User: How does a nanobody grip an exposed stretch of beta sheet where greasy side chains lie among polar and acidic ones? That is the problem at this site on translation initiation factor 5A.

The target sequence: MVEIRTLRVGGYIKIDDEPCKINSIDTGKAGKHGSAKARIEAIGIFDGKKRSIVKPVTADVDVPLILKKKGQVISVSEDIAQVMDLETYEMFDLSIPREKELKEGDEILYIEIEGRKAYYER

The starting nanobody: QVQLQESGGGLVQAGGSLRLSCAASGTISSFVYSGWYRQAPGKEREFVATILRSGYLIYADSVKGRFTISRDNAKNTVYLQMNSLKPEDTAVYYCAVQSRLSRGSGTYIQYWGQGTQVTVSS

Co-folded model of the target and the binder:
Amino acid sequence: MVEIRTLRVGGYIKIDDEPCKINSIDTGKAGKHGSAKARIEAIGIFDGKKRSIVKPVTADVDVPLILKKKGQVISVSEDIAQVMDLETYEMFDLSIPREKELKEGDEILYIEIEGRKAYYER
Amino acid sequence: QVQLQESGGGLVQAGGSLRLSCAASGTISSFVYSGWYRQAPGKEREFVATILRSGYLIYADSVKGRFTISRDNAKNTVYLQMNSLKPEDTAVYYCAVQSRLSRGSGTYIQYWGQGTQVTVSS
Repeated sequence: MVEIRTLRVGGYIKIDDEPCKINSIDTGKAGKHGSAKARIEAIGIFDGKKRSIVKPVTADVDVPLILKKKGQVISVSEDIAQVMDLETYEMFDLSIPREKELKEGDEILYIEIEGRKAYYER
Repeated sequence: QVQLQESGGGLVQAGGSLRLSCAASGTISSFVYSGWYRQAPGKEREFVATILRSGYLIYADSVKGRFTISRDNAKNTVYLQMNSLKPEDTAVYYCAVQSRLSRGSGTYIQYWGQGTQVTVSS
């Protein structure tokens, strides 16, 4: 748990128990004596859905632990790649972005959050 | 459906060499993944090396530079040339192959051989 005031655009947040990447943070006060509030807009890492919250900047929120890992492409079928982790040699499927053309032997980055894995684009 | 038979294991002195073979029966030359794993007493099975359908080679760090994987598609056989053997290479070596299912999001079937014992004495 961290206070909202410590978050930055491009950082990560859990909204409705789903890991999201922050797109924007807008802060302001309601009236002359109101507490500062932040509107956070973010996109789900795994489902691509937009989410938003409005809370005081002192409110606590969950931040996911992000593990950046390296993998190697074993095979590709349509928009799914079979990838082998380069440290553990575990194999798993990743959805790949439509515009990416991956081939056998390519080295890639991926992220893992609580056992769920996603292709990582820089 | 696919049967795998390893051969070529045995007892060898440290620094020596062995060549393992894995003959596949009743199947086609288009395996997505053909490779070797090993399991030492009291340890989990670990990845050793693989050759992809494209011919791309992947090795575990512990065997790079010492082991060479290859295949002969006409004989439906995968080979593992093991040089500069160390006592820590002592294990049962298993052949494994993957074939692609006709459907699904990258779904594959993995087949295993019975294993061949390699023992490296100091």

Model: It has to cover nonpolar surface while giving nearby polar groups a partner or access to water. All structures and outcomes here are a model's predictions, plausible but unmeasured. Numbering runs sequentially along each chain, without an antibody scheme. Each variant edits the working design, the best binder so far, and is compared with it.

User: Ile58 in the binder's CDR2 rests against target Gln72. Does the Ile58 to Phe variant show enhanced affinity?

Model: No, predicted affinity is greatly diminished. The variant has no reliable placement on the target, so its contacts are unknown. A rigid ring may be too bulky for this spot.

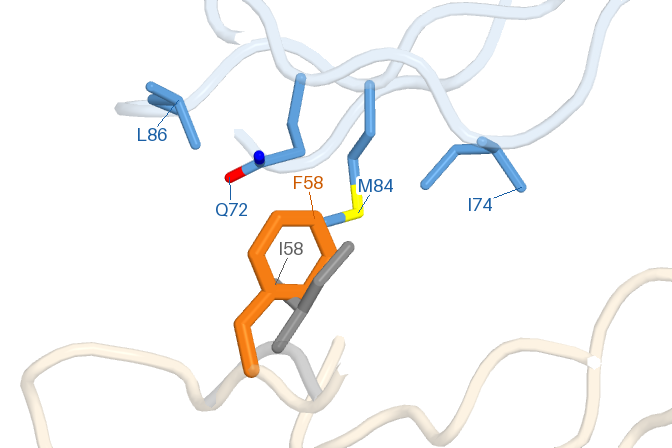
Ile58 to Phe, with the old side chain gray, the new one orange, and target Gln72, Ile74, Met84 and Leu86 blue. Throughout, dashed lines are the polar contacts of just the one model drawn; a bond that most other predictions lack is treated as absent in the text.

User: In CDR1, Val32 grazes target Ser75 and Gln82, and Tyr33 lies against target Met91. Would ordering Val32 to Ile with Tyr33 to Lys give me a better binder?

Model: No, a far worse one is predicted, with no dependable bound structure. Replacing a ring beside methionine with a charged chain plausibly costs nonpolar packing, but the two edits cannot be separated.

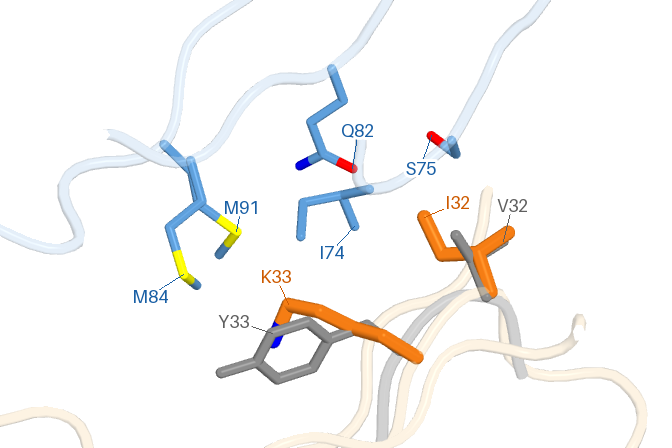
Val32 to Ile and Tyr33 to Lys, overlaid on the earlier pose, with target Ile74, Ser75, Gln82, Met84 and Met91.

User: In CDR2, Arg53 forms a salt bridge with target Glu104, while Tyr56 hydrogen-bonds to target Gln72 and touches target Gly105. Should I prioritize Arg53 to Asp with Tyr56 to Arg?

Model: No, deprioritize it; modelled binding falls sharply, and no convincing complex emerges. Aspartate would face the target's glutamate with a like charge, a likely penalty, although the new arginine could also contribute.

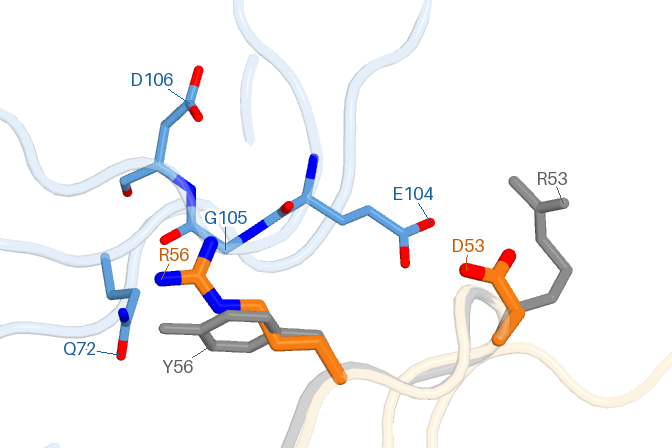
Arg53 to Asp and Tyr56 to Arg, overlaid on the earlier pose, with target Gln72, Glu104, Gly105 and Asp106.

User: Gly106 in CDR3 just reaches target Asp93. Does Gly106 to Pro enhance affinity?

Model: No, predicted affinity is comparable. Proline only brushes target Ser77 and Ile80, suggesting that the loop accepts a stiffer backbone here but gains little from it.

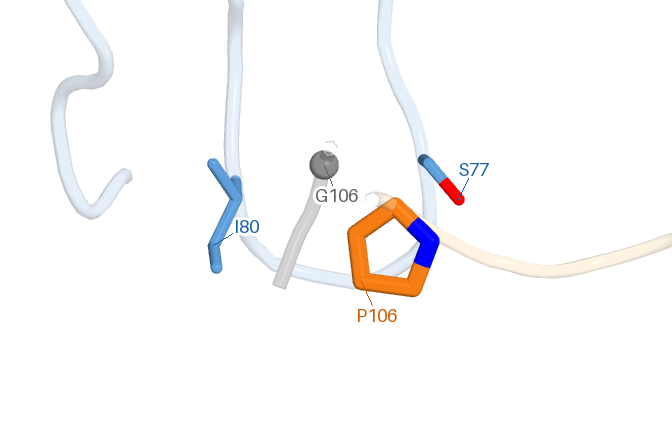
Gly106 to Pro, with target Ser77 and Ile80.

User: Leu52 in CDR2 sits against target Ile74 and Glu104. Would Leu52 to Ile give me a better binder?

Model: No, an equivalent one is expected. Isoleucine keeps both contacts. Binder Val32, Arg53 and Ile58 gain packing against target Ser75, Glu104 and Met84, respectively, while binder Ser54 loses a hydrogen bond and packing with that glutamate. These shifts may cancel.

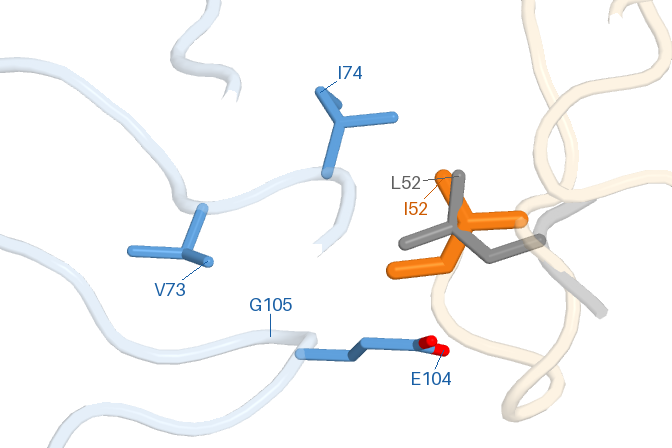
Leu52 to Ile, with target Val73, Ile74, Glu104 and Gly105.

User: Ser54 in CDR2 nestles against target Glu104, with hydrogen bonding that involves both backbone and side chain. Should I prioritize Ser54 to Pro?

Model: No, deprioritize it; predicted binding drops steeply, leaving the bound arrangement uncertain. Proline lacks both a hydroxyl and a backbone amide hydrogen, and its ring may also distort this turn.

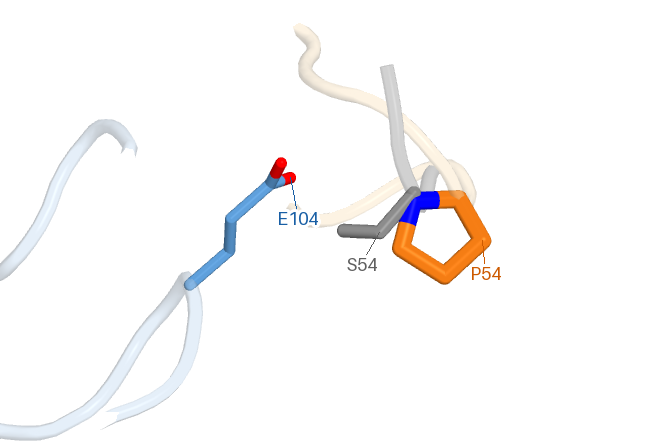
Ser54 to Pro, overlaid on the earlier pose, with target Glu104.

User: Returning to binder Gly106 and its faint contact with target Asp93, does Gly106 to Glu enhance affinity?

Model: No, computed affinity is comparable. The glutamate leans on target Ile80 but approaches target Glu78, so repulsion may offset the added packing.

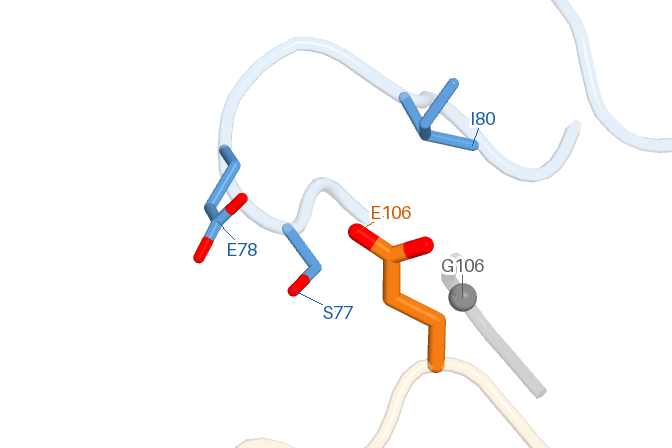
Gly106 to Glu, with target Ser77, Glu78 and Ile80.

User: Binder Val32 skims target Ser75 and Gln82. Would ordering Val32 to Thr get me a better binder?

Model: No, the prediction is an equivalent binder. Threonine settles against target Ser75, and Arg100 in CDR3 gains a hydrogen bond to that serine and contact with target Ser77. Such polar contacts may only repay the cost of displacing water.

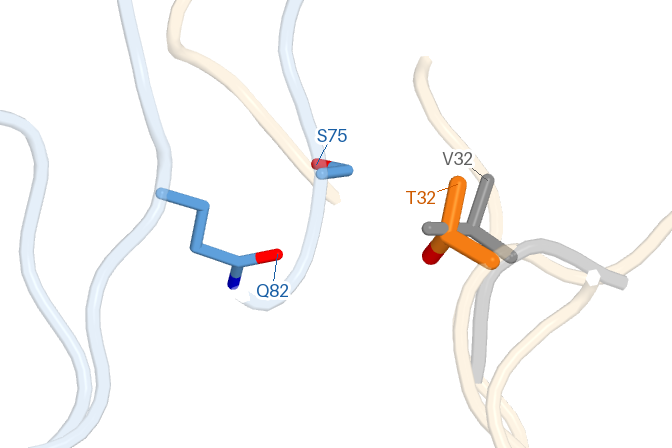
Val32 to Thr, with target Ser75 and Gln82.

User: Ser105 in CDR3 makes no lasting contact with the target. Should I prioritize Ser105 to Gly?

Model: There is no particular reason to; predicted binding is unchanged. Glycine also finds no steady partner. Binder Arg100 replaces binder Tyr108 in hydrogen-bonding to target Ser75, apparently an even trade.

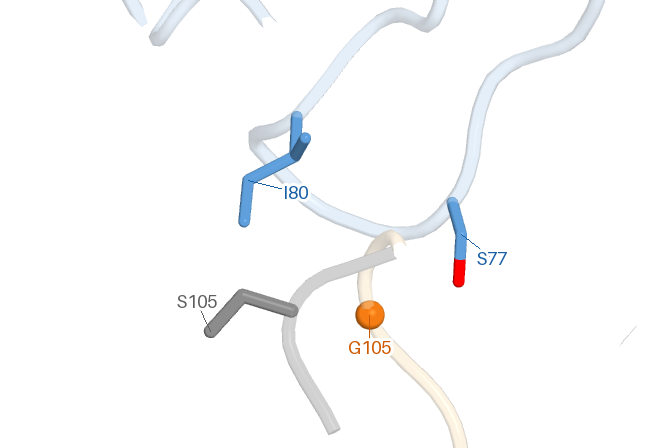
Ser105 to Gly, with target Ser77 and Ile80.

User: Binder Leu52 meets target Ile74 and Glu104, and binder Gly106 grazes target Asp93. Does Leu52 to Phe with Gly106 to Gln enhance affinity?

Model: No, modelled affinity is severely diminished, with no trustworthy picture of the complex. Position 106 tolerates proline and glutamate, so crowding by the ring at 52 is the likelier cause, though neither edit appears alone.

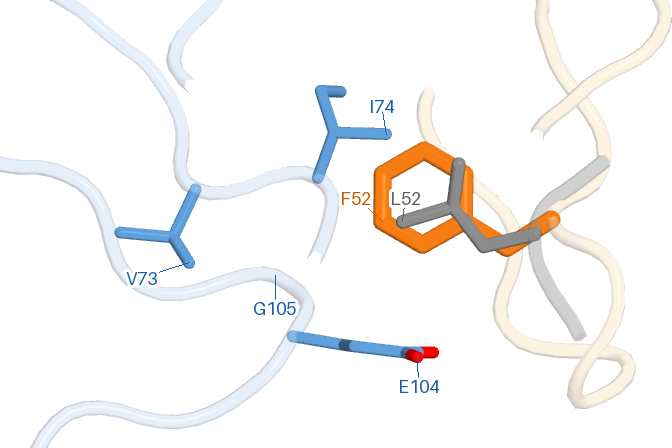
Leu52 to Phe, with target Val73, Ile74, Glu104 and Gly105.

User: Binder Tyr56 and Ile58 both touch target Gln72, and the tyrosine also hydrogen-bonds to it and contacts target Gly105. Would Tyr56 to Gln with Ile58 to Val make a better binder?

Model: No, an equivalent one is predicted. Gln56 keeps only target Gly105, while Val58 meets target Met84, Leu86 and Tyr89. Binder Val32 and Tyr33 gain packing, but binder Ser54 loses its hydrogen bonds to target Glu104. Added packing may balance lost polar contacts. The working design is still the starting sequence.

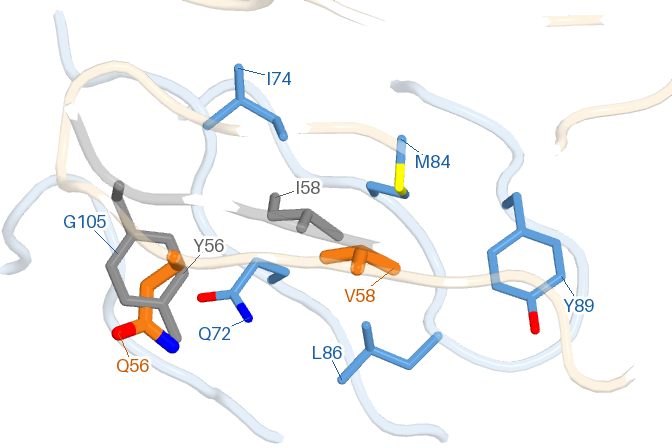
Tyr56 to Gln and Ile58 to Val, with target Gln72, Ile74, Met84, Leu86, Tyr89 and Gly105.

User: Tyr108 in CDR3 hydrogen-bonds to target Ser75 and lies against target Gln82. Should I prioritize Tyr108 to Arg?

Model: Yes, prioritize it; predicted binding rises. Arginine keeps the contact with target Gln82 and forms a salt bridge with target Asp93. Its long chain probably helps by preserving packing while bringing positive charge to an acidic neighborhood. The edit joins the working design.

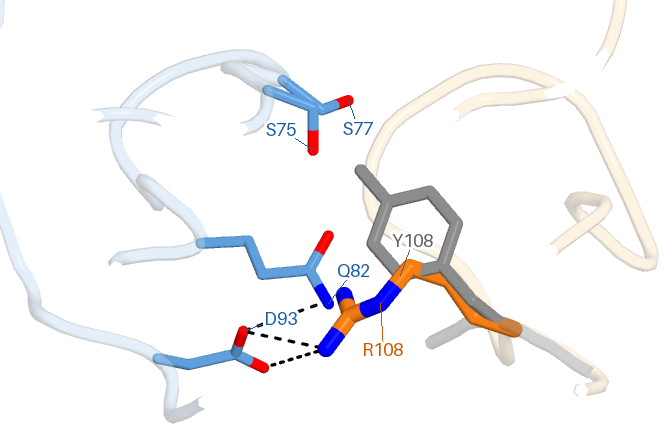
Tyr108 to Arg, with target Ser75, Ser77, Gln82 and Asp93.

User: Tyr59 in CDR2 lightly brushes target Tyr89. Does Tyr59 to Trp enhance affinity over this working design?

Model: No, predicted affinity is diminished. Tryptophan makes the same glancing contact, so the contacts do not explain the loss.

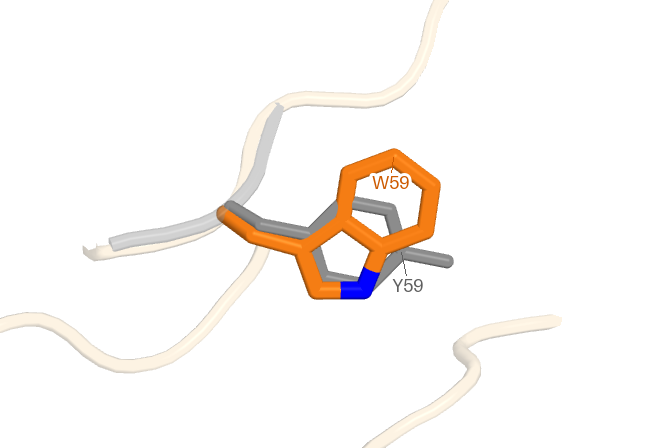
Tyr59 to Trp, with no target residue near enough to draw.

User: Binder Tyr33 rests on target Met91, and binder Tyr59 skims target Tyr89. Would ordering Tyr33 to Asn with Tyr59 to Trp give me a better binder?

Model: No, a worse one is expected. Asn33 scarcely reaches target Ile74 and Met91, and Trp59 stays at the fringe. Losing the ring at 33 may weaken packing, but the tryptophan is unfavorable by itself, so asparagine's share is unclear.

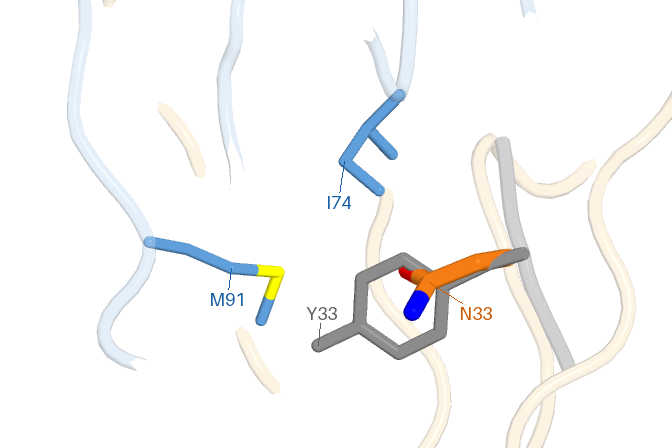
Tyr33 to Asn, with target Ile74 and Met91.

User: Binder Tyr33 still contacts target Met91, and binder Tyr56 lies against target Gln72 and Gly105, hydrogen-bonding to the glutamine. Should I prioritize Tyr33 to Phe with Tyr56 to Val?

Model: Yes, prioritize it; modelled binding rises. Phe33 spans target Met84 and Met91, and Val56 keeps both neighbors without the hydrogen bond. Binder Val32 gains target Ile74, and binder Ile58 gains target Leu86 and Tyr89. Meanwhile, target Glu104 loses its contact with binder Leu52 and its hydrogen bonds with binder Ser54. Broader nonpolar packing likely outweighs those losses, though neither edit can be credited alone. Both are carried forward.

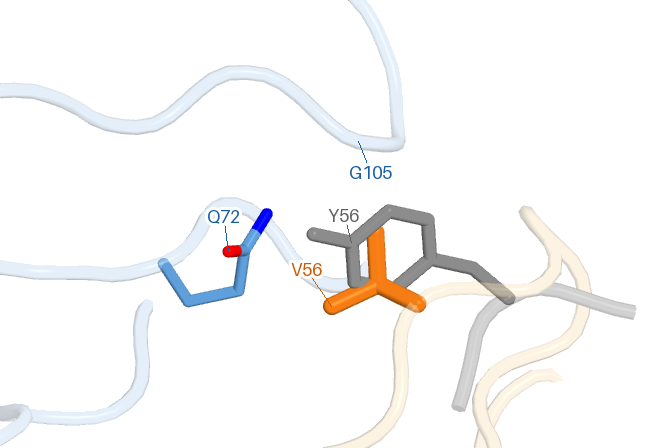
Tyr56 to Val, with target Gln72 and Gly105.

User: Which design is best overall?

Model: The one combining Tyr33 to Phe, Tyr56 to Val and Tyr108 to Arg. It is predicted to bind far better than the start, and its interface is modelled with confidence.

Its sequence: QVQLQESGGGLVQAGGSLRLSCAASGTISSFVFSGWYRQAPGKEREFVATILRSGVLIYADSVKGRFTISRDNAKNTVYLQMNSLKPEDTAVYYCAVQSRLSRGSGTRIQYWGQGTQVTVSS

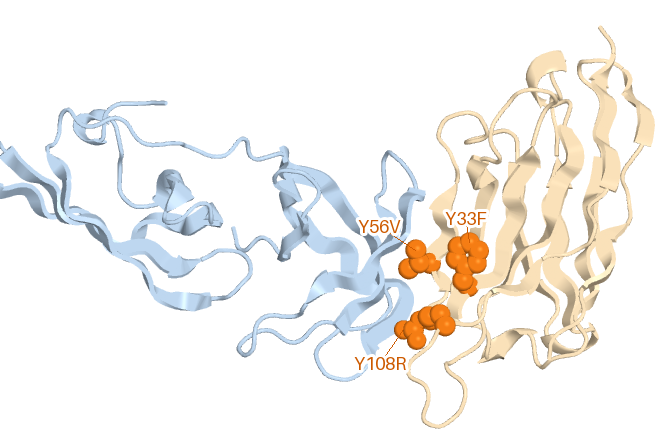
The whole final complex, with the target pale blue, the binder pale orange and the side chains that differ from the start as orange spheres.

User: What does this target want from a binder?

Model: The predictions favor a nonpolar center flanked by positive charges. Aromatic binder Phe33 and framework Phe47 together cover target Met84, Tyr89 and Met91. Branched aliphatic side chains at binder positions 32, 52, 56 and 58 extend that cover over target Gln72, Ile74, Leu86 and Gly105.

At the edges, binder Arg53 pairs with target Glu104. Arginine is also favored at 108, against target Gln82, although its salt bridge to target Asp93 is not evident in the final complex. Binder Gln98 hydrogen-bonds to target Gln82, and binder Asp61 makes a backbone hydrogen bond with target Tyr89, but no variant probes either.

The predictions argue against Phe at binder position 58, Pro at 54 and Trp at 59. Less certainly, because they come paired with other edits, they disfavor Phe at 52, Asp at 53, and Lys or Asn at 33. The single edits at 105 and 106 offer no predicted gain.